# Substitutions in a minibinder against a Perkinsela receptor protein kinase

Target sequence: MHKMLSKVYAAVFFACADDGIGKFDRSMLCQQDLMELFIFGLNELEKICGSLDDPDDVCEWKGVKCNGDGEVEVFEWNNEQQAGTLGFEFLPCSIKIVEMYFNVLSGTIQLADLPGKMEELLLDGNQLTGSLDLDGLPATVRELSLSSNEFTREISLEKLPKCLEHLDLAENQLSADPTKGHLSVVGWTSTPVLGEAKNLFKPLVVFLSWRRPY

Starting binder sequence: MKETLDIIKNSNDPDEQADAAYYLNGVLFGEIEVSEEDKRLALEGLADSKLFDRLAEAVEKIDDREDKRAARMVLKFAWNYRRGNTNIPGFR

Modelled complex:
């Protein structure tokens, strides 16, 4: 019996039994369990965790970096043609950076599910779908890059995190009300280096496309 | 321009590759003016799969956050360009 399969069954059982009242609490599981649940929907997850029967310690996963206290802070798995889905609701609270661009990921993402220490989420060049509620972004996010996916519907740019430095939503099927926010299609024109105290109006770089699907 | 592309493709020094990618960022997004021939050469180089693979490796080794982001923008441009998609905001 695969250890990850047993954990997934337990997590699904709890979520289904208590949805809405005694709902799943991320703190009920250790970071090993959480990260295994995060990747469970991937088609080739054994390339990441080593084995379904006896997954490697999460801090030893090739794509994972832990801090000095052994807490997971970074997950990177870029340009690997990985397919399947990610369980963002299972990311440990310590996570700061998730990168999985240029894969073949499917499914949706609820930005409000992201952990409160999240700083960067880079998922460009996948097949992600659904809508994006940018009002749900954690206040700590500095970079959100979701270009070249299949996201749809209207977004609002009115409640972006104050520390946000880069927002790339280009090459999706999103729309916005041009009368209600700053919707600026400004390419990467900002210099990457700012001197201290120099520029209180650091530009937010936003990439959007308005192409209609056929 | 040929020298810049060669650095990305063949250098063993990630700092040199980062500097070359930063220069390409300026060329692609209008911060640096170059000849039409150099623009054409940049696009031809970014269509090359070996250069793409080397750039992808280099991006992961860049420590400076702003330099890494600049190089990653070039990588995203190349990814889209090689797939026939050039509708990227800010590209000149």
């Amino acid at each position: 019996m695969h250890k990850m399969l047993s954990k997934v069954y337990a997590a699904v059982f709890f979520a289904c039994a208590d949805d809405g009242i005694g709902k799943f609490d991320r703190s009920m599981l250790c970071q090993q369990d959480l990260m295994e649940l995060f990747i469970f929907g991937l088609n080739e997850l054994e390339k990441i965790c080593g084995s379904l029967d006896d997954p490697d310690d999460v801090c030893e996963w090739k794509g994972v970096k832990c801090n000095g206290d052994g807490e997971v802070e970074v997950f990177e798995w870029n340009n690997e043609q990985q397919a399947g889905t990610l369980g963002f609701e299972f990311l440990p609270c310590s996570i700061k950076i998730v990168e999985m661009y240029f894969n073949v990921l499917s499914g949706t993402i609820q930005l409000a599910d992201l952990p409160g220490k999240m700083e960067e989420l880079l998922l460009d060049g996948n097949q992600l779908t659904g809508s994006l509620d940018l009002d749900g972004l954690p206040a700590t996010v500095r970079e959100l890059s979701l270009s070249s996916n299949e996201f749809t519907r209207e977004i609002s740019l009115e409640k972006l995190p104050k520390c946000l430095e880069h927002l790339d939503l280009a090459e999706n099927q999103l729309s916005a009300d041009p009368t209600k926010g700053h919707l600026s299609v400004v390419g990467w024109t900002s210099t990457p280096v700012l001197g201290e105290a120099k520029n209180l109006f650091k530009p937010l770089v936003v990439f959007l496309s308005w192409r209609r699907p056929y | 321009m040929k020298e810049t592309l060669d650095i990305i493709k063949n250098s063993n020094d990630p700092d040199e590759q980062a500097d070359a990618a930063y220069y390409l960022n300026g060329v692609l997004f209008g911060e640096i003016e170059v000849s039409e021939e150099d623009k054409r050469l940049a696009l031809e180089g970014l269509a090359d799969s070996k250069l793409f693979d080397r750039l992808a490796e280099a991006v992961e080794k860049i420590d400076d956050r702003e330099d890494k982001r600049a190089a990653r923008m070039v990588l995203k441009f190349a990814w889209n360009y090689r797939r026939g998609n050039t509708n990227i905001p800010g590209f000149r």

The target was a receptor protein kinase, or possibly one domain of it, from Perkinsela sp. CCAP 1560/4. The 92-residue binder laid its fifth helix across the target's strands and loops. There the target offered an aromatic patch, Tyr101 and Phe102, beside the acidic residues Asp124, Glu143, Glu165 and Asp168.

All structures and binding outcomes here came from computation, not experiment. Each mutant was made from, and compared with, the best design so far, called the parent sequence.

## R69S and L75A

With R69S and L75A, the binder was predicted to bind more loosely. In helix 5, its Arg69 had formed salt bridges with target Glu143 and Glu165 and rested against His166 and Trp188. The short, neutral serine kept none of this, while binder Ala75 still touched target Phe102. Lost charge pairing was a likely cause, though neither substitution was tested alone.

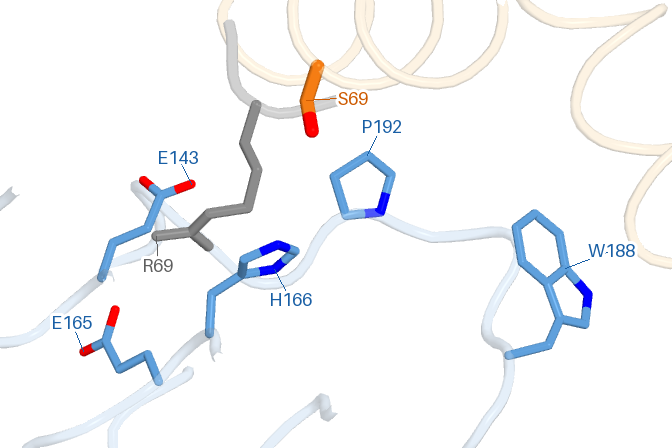
R69S near target Glu143, Glu165, His166 and Trp188, with the old side chain gray, the new one orange and target residues blue. Here and below, any dashes link polar atoms that lie close in one sampled model; the text counts only contacts that most of the models share.

## E31I and R65W

In the E31I/R65W mutant, the binder's modelled hold was about unchanged. Its loop residue Glu31 had touched target Thr189, and its Arg65, in helix 5, had paired with target Glu165 close to the like-charged Arg142. Neither replacement made lasting contact. Perhaps losing both an attraction and a repulsion cost little. The parent sequence was kept.

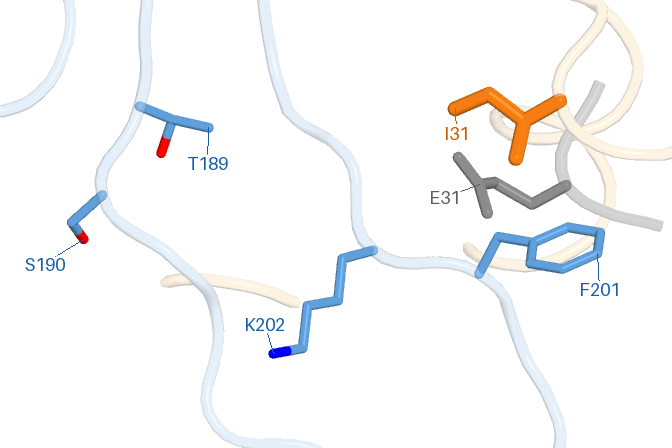
E31I with target Thr189, Ser190, Phe201 and Lys202.

## V59F and L75V

Under V59F and L75V, predicted affinity fell sharply. Binder Val59, in helix 4, had grazed target Tyr101, and binder Leu75 had leaned on target Phe102. The mutant could not be placed reliably, so a poorer fit against these rings remained only a guess.

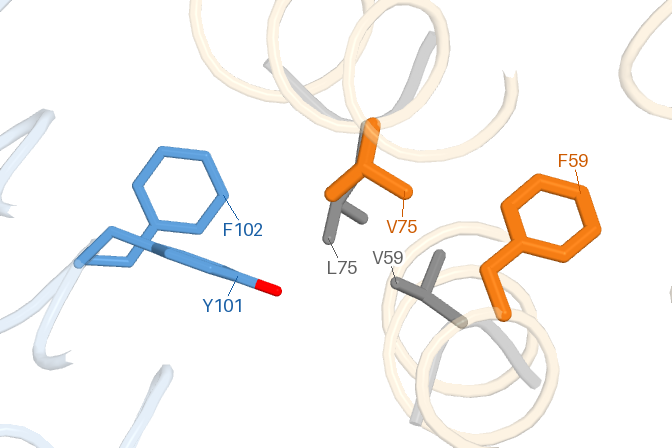
L75V and V59F with target Tyr101 and Phe102.

## E66W, R72A and N80L

The binder carrying E66W, R72A and N80L, all in helix 5, was predicted to bind far more loosely. Its Glu66 had sat near target Glu165, its Arg72 had contacted target Tyr101 and Leu122 while pairing with Glu143, and its Asn80 had hydrogen-bonded to target Ser148. Removing polar partners may have hurt, but no dependable pose emerged.

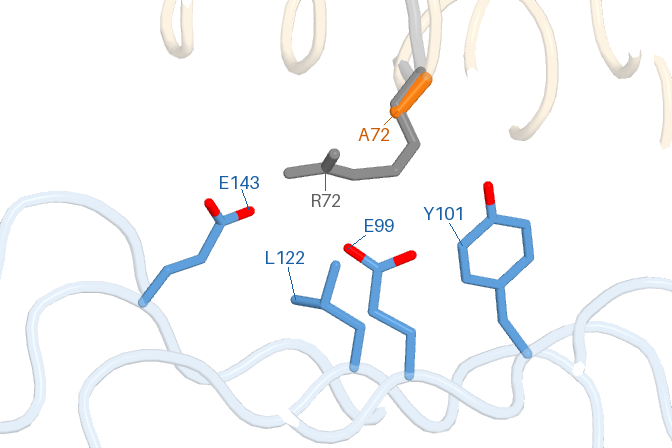
R72A, laid onto the earlier design's pose, with target Glu99, Tyr101, Leu122 and Glu143.

## D19E and A56F

In the D19E/A56F mutant, the computed hold was stronger. Binder Ala56, in helix 4, had only brushed target Asn79, whereas phenylalanine lay against Asn78, Asn79 and Tyr101. In binder helix 2, the longer Glu19 gained a salt bridge to target Lys198. Either added packing or charge pairing could have helped, and both substitutions entered the parent sequence.

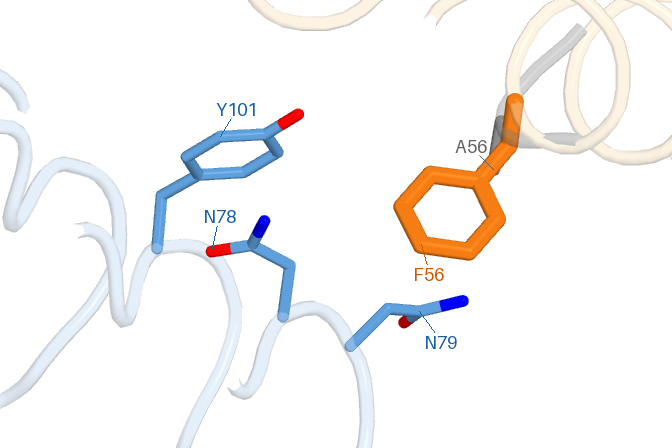
A56F with target Asn78, Asn79 and Tyr101.

## N12D, Q17K and D67L

Under N12D, Q17K and D67L, predicted affinity went up. Binder positions 12, in a loop, and 17, in helix 2, made no lasting target contact before or after. In helix 5, D67L removed a salt bridge to target Lys198. The binder shifted, but the contacts did not explain the gain. All three substitutions were carried forward.

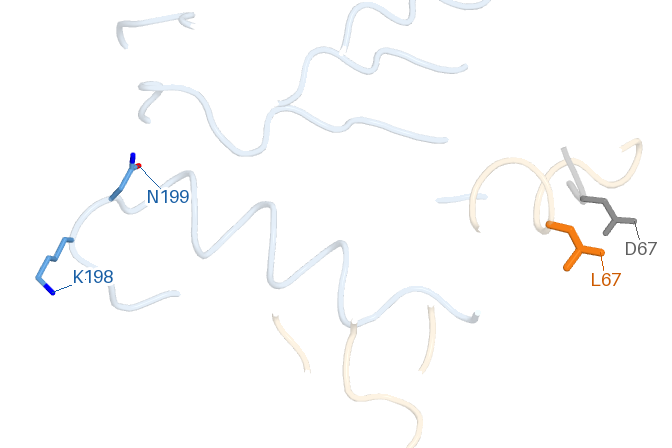
D67L with target Lys198 and Asn199.

## N25Q and K76D

With N25Q and K76D, modelled binding was much looser. Binder Lys76, in helix 5, had paired with target Asp124 and Asp168, hydrogen-bonded to Ser145 and touched Phe102. Aspartate instead hydrogen-bonded to target Ser147 and Ser148. Binder position 25, in helix 2, stayed unengaged, so reversing the charge beside the target's acids was the likelier cause.

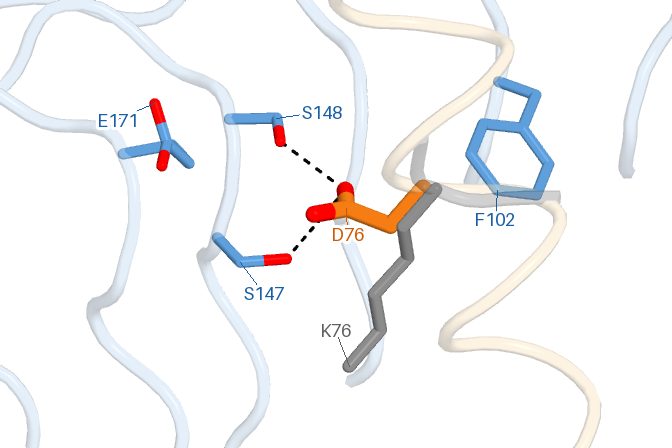
K76D, with the old binder laid onto the new pose, near target Phe102, Ser147, Ser148 and Glu171.

## A18G, S49P and E60K

In the A18G/S49P/E60K mutant, the predicted hold was essentially the same. In binder helix 4, E60K turned a like-charge approach to target Glu76 into a salt bridge. Binder positions 18 and 49 made no lasting contact, but glycine and proline can destabilize helices and may have offset any benefit. None of the substitutions was retained.

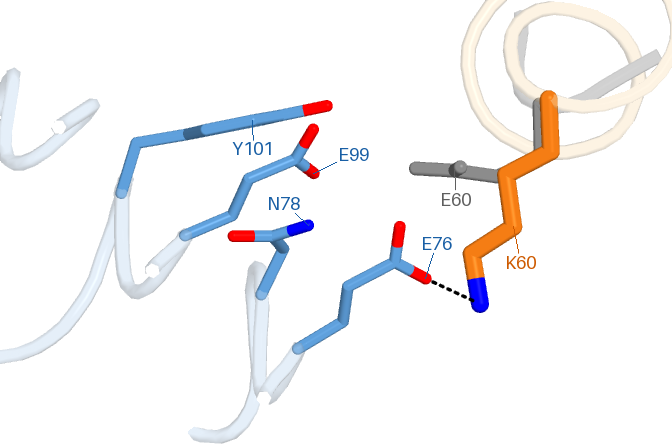
E60K with target Glu76, Asn78, Glu99 and Tyr101.

## G26F and R72F

Under G26F and R72F, computed affinity dropped steeply. Binder Phe26, in helix 2, newly reached target Arg211. Binder Phe72 met target Tyr101 and Asp124, where arginine had rested on Leu122. The pose moved and binder Phe52 left target Asn79, suggesting that the added bulk disturbed the fit.

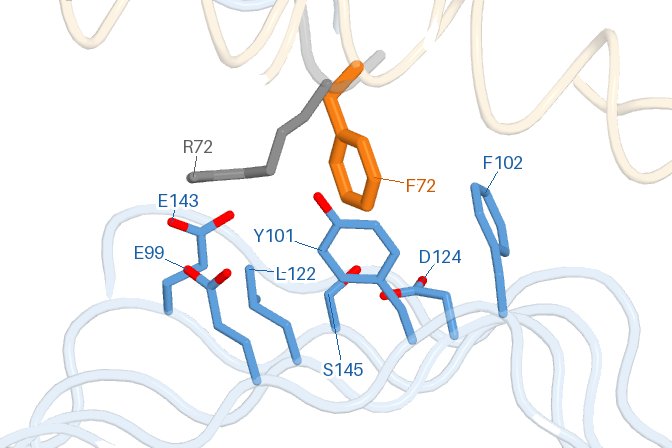
R72F with target residues including Tyr101, Leu122, Asp124 and Glu143.

## F29K and P89V

With F29K and P89V, the binder was expected to bind far more loosely. Its Phe29, in helix 2, and loop residue Pro89 had only skimmed target Trp210, and neither replacement held a contact. Binder Phe52 and Arg72 also lost target Asn79 and Leu122, respectively, so the damage may have been indirect.

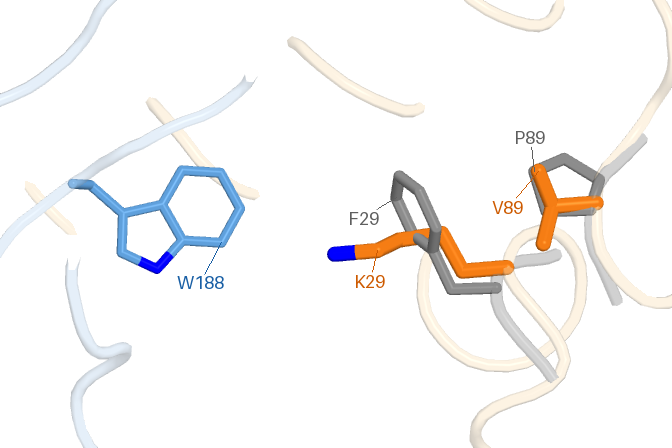
F29K and P89V, with the old binder laid onto the new pose, near target Trp188.

## F56Y and N80Y

In the F56Y/N80Y mutant, the modelled hold was much weaker. Binder Tyr56 hydrogen-bonded to the backbone of target Asn78 but lost Tyr101. Binder Tyr80 lay against target Ser148, its hydrogen bond moving to Ser147. Binder Leu75 also left target Phe102. The new bonds apparently could not repay the lost packing on the aromatic patch.

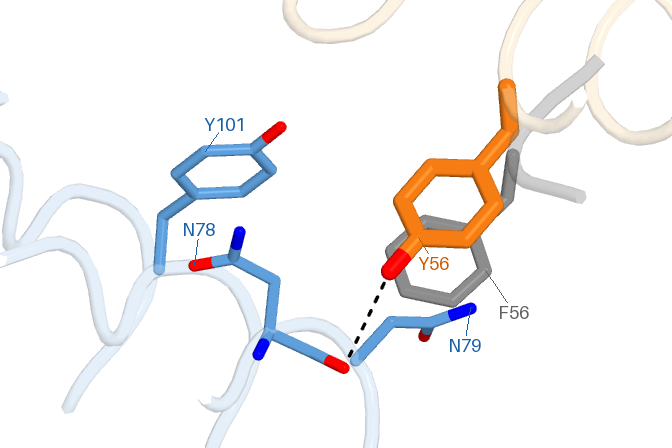
F56Y with target Asn78, Asn79 and Tyr101.

## R69Q and K76R

Under R69Q and K76R, predicted affinity went down. Binder Gln69 still touched target His166 but lacked the salt bridges to Glu143 and Glu165. Binder Arg76 paired with target Asp168 and touched Ser147, giving up Asp124, Ser145 and Phe102. Both charge and side-chain shape may have mattered.

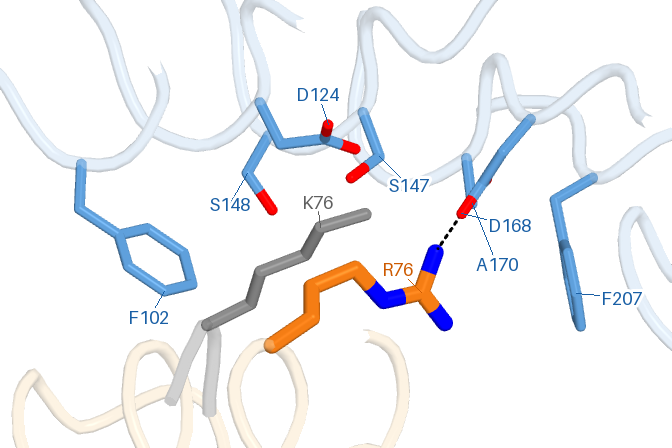
K76R with target residues including Phe102, Asp124, Ser147 and Asp168.

## E60S and R65D

With E60S and R65D, computed binding was looser. The substitutions removed like-charge approaches to target Glu76 and Arg142, along with the salt bridge to Glu165, and neither new side chain engaged the target. Losing that bridge had been tolerated in the R65W mutant, so it was an incomplete explanation.

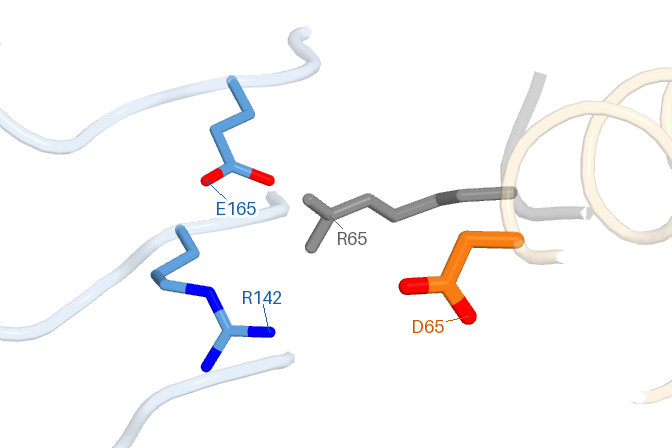
R65D with target Arg142 and Glu165.

## R65K and P89I

In the R65K/P89I mutant, the predicted hold was far weaker. Binder Lys65 paired with target Glu120 instead of Glu165 and remained near Arg142. Binder Ile89 grazed target Glu171 rather than Trp210, and binder Phe52 left target Asn79. As with P89V, losing proline's rigidity may have unsettled the loop.

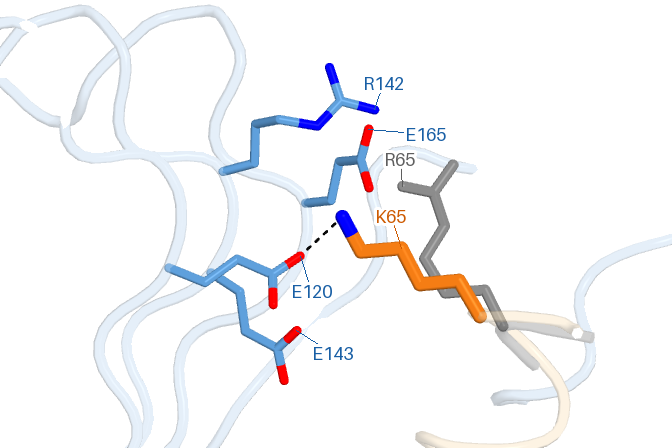
R65K with target Glu120, Arg142, Glu143 and Glu165.

## E66I and L75F

Under E66I and L75F, expected affinity fell greatly, and no trustworthy pose was found. Binder Glu66 had made no lasting contact in the parent sequence, while binder Leu75 had rested on target Phe102. A ring may have fitted poorly in leucine's place.

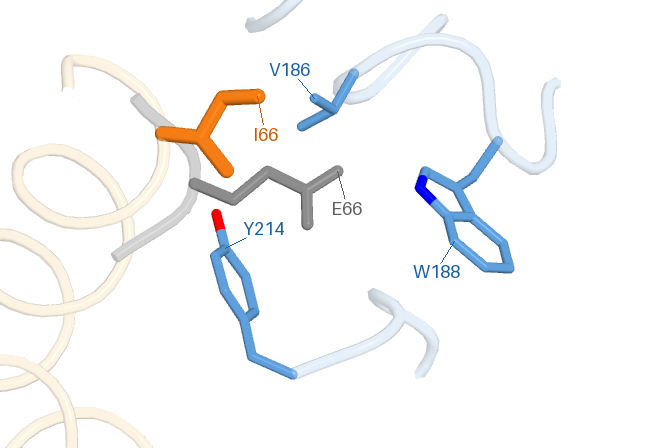
E66I, laid onto the earlier design's pose, with target Val186, Trp188 and Tyr214.

## The final design and what the target wants

The best design by prediction combined N12D, Q17K, D19E, A56F and D67L. It was predicted to bind better than the starting binder, with a confidently modelled interface.

Final sequence: MKETLDIIKNSDDPDEKAEAAYYLNGVLFGEIEVSEEDKRLALEGLADSKLFDRLFEAVEKIDDRELKRAARMVLKFAWNYRRGNTNIPGFR

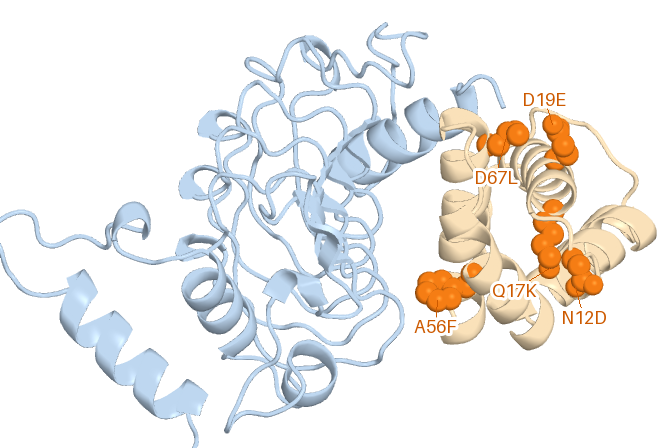
The whole final complex, with the target pale blue, the binder pale orange and side chains that differ from the start as orange spheres.

Because substitutions always came in groups, the lessons for single positions were inferences. The predictions favored positive side chains on binder helix 5 facing the target's acids: Arg69 for target Glu143 and Glu165, and Lys76 for target Asp124 and Asp168. They also favored hydrophobic cover for the aromatic patch, with binder Phe56 on target Tyr101 and binder Phe52, Leu75 and Trp79 on target Phe102. Alongside these, the binder's long Arg72 reached target Leu122, and its small, polar Asn80 bonded to target Ser148.

The predictions argued against neutralizing binder position 69, putting aspartate or arginine at 76, resizing Leu75, placing tyrosines at 56 and 80 together, or replacing Phe29, Arg72 or Pro89. Overall, they favored preserving the charge pairs and aromatic packing, since a new hydrogen bond or salt bridge did not by itself ensure tighter modelled binding.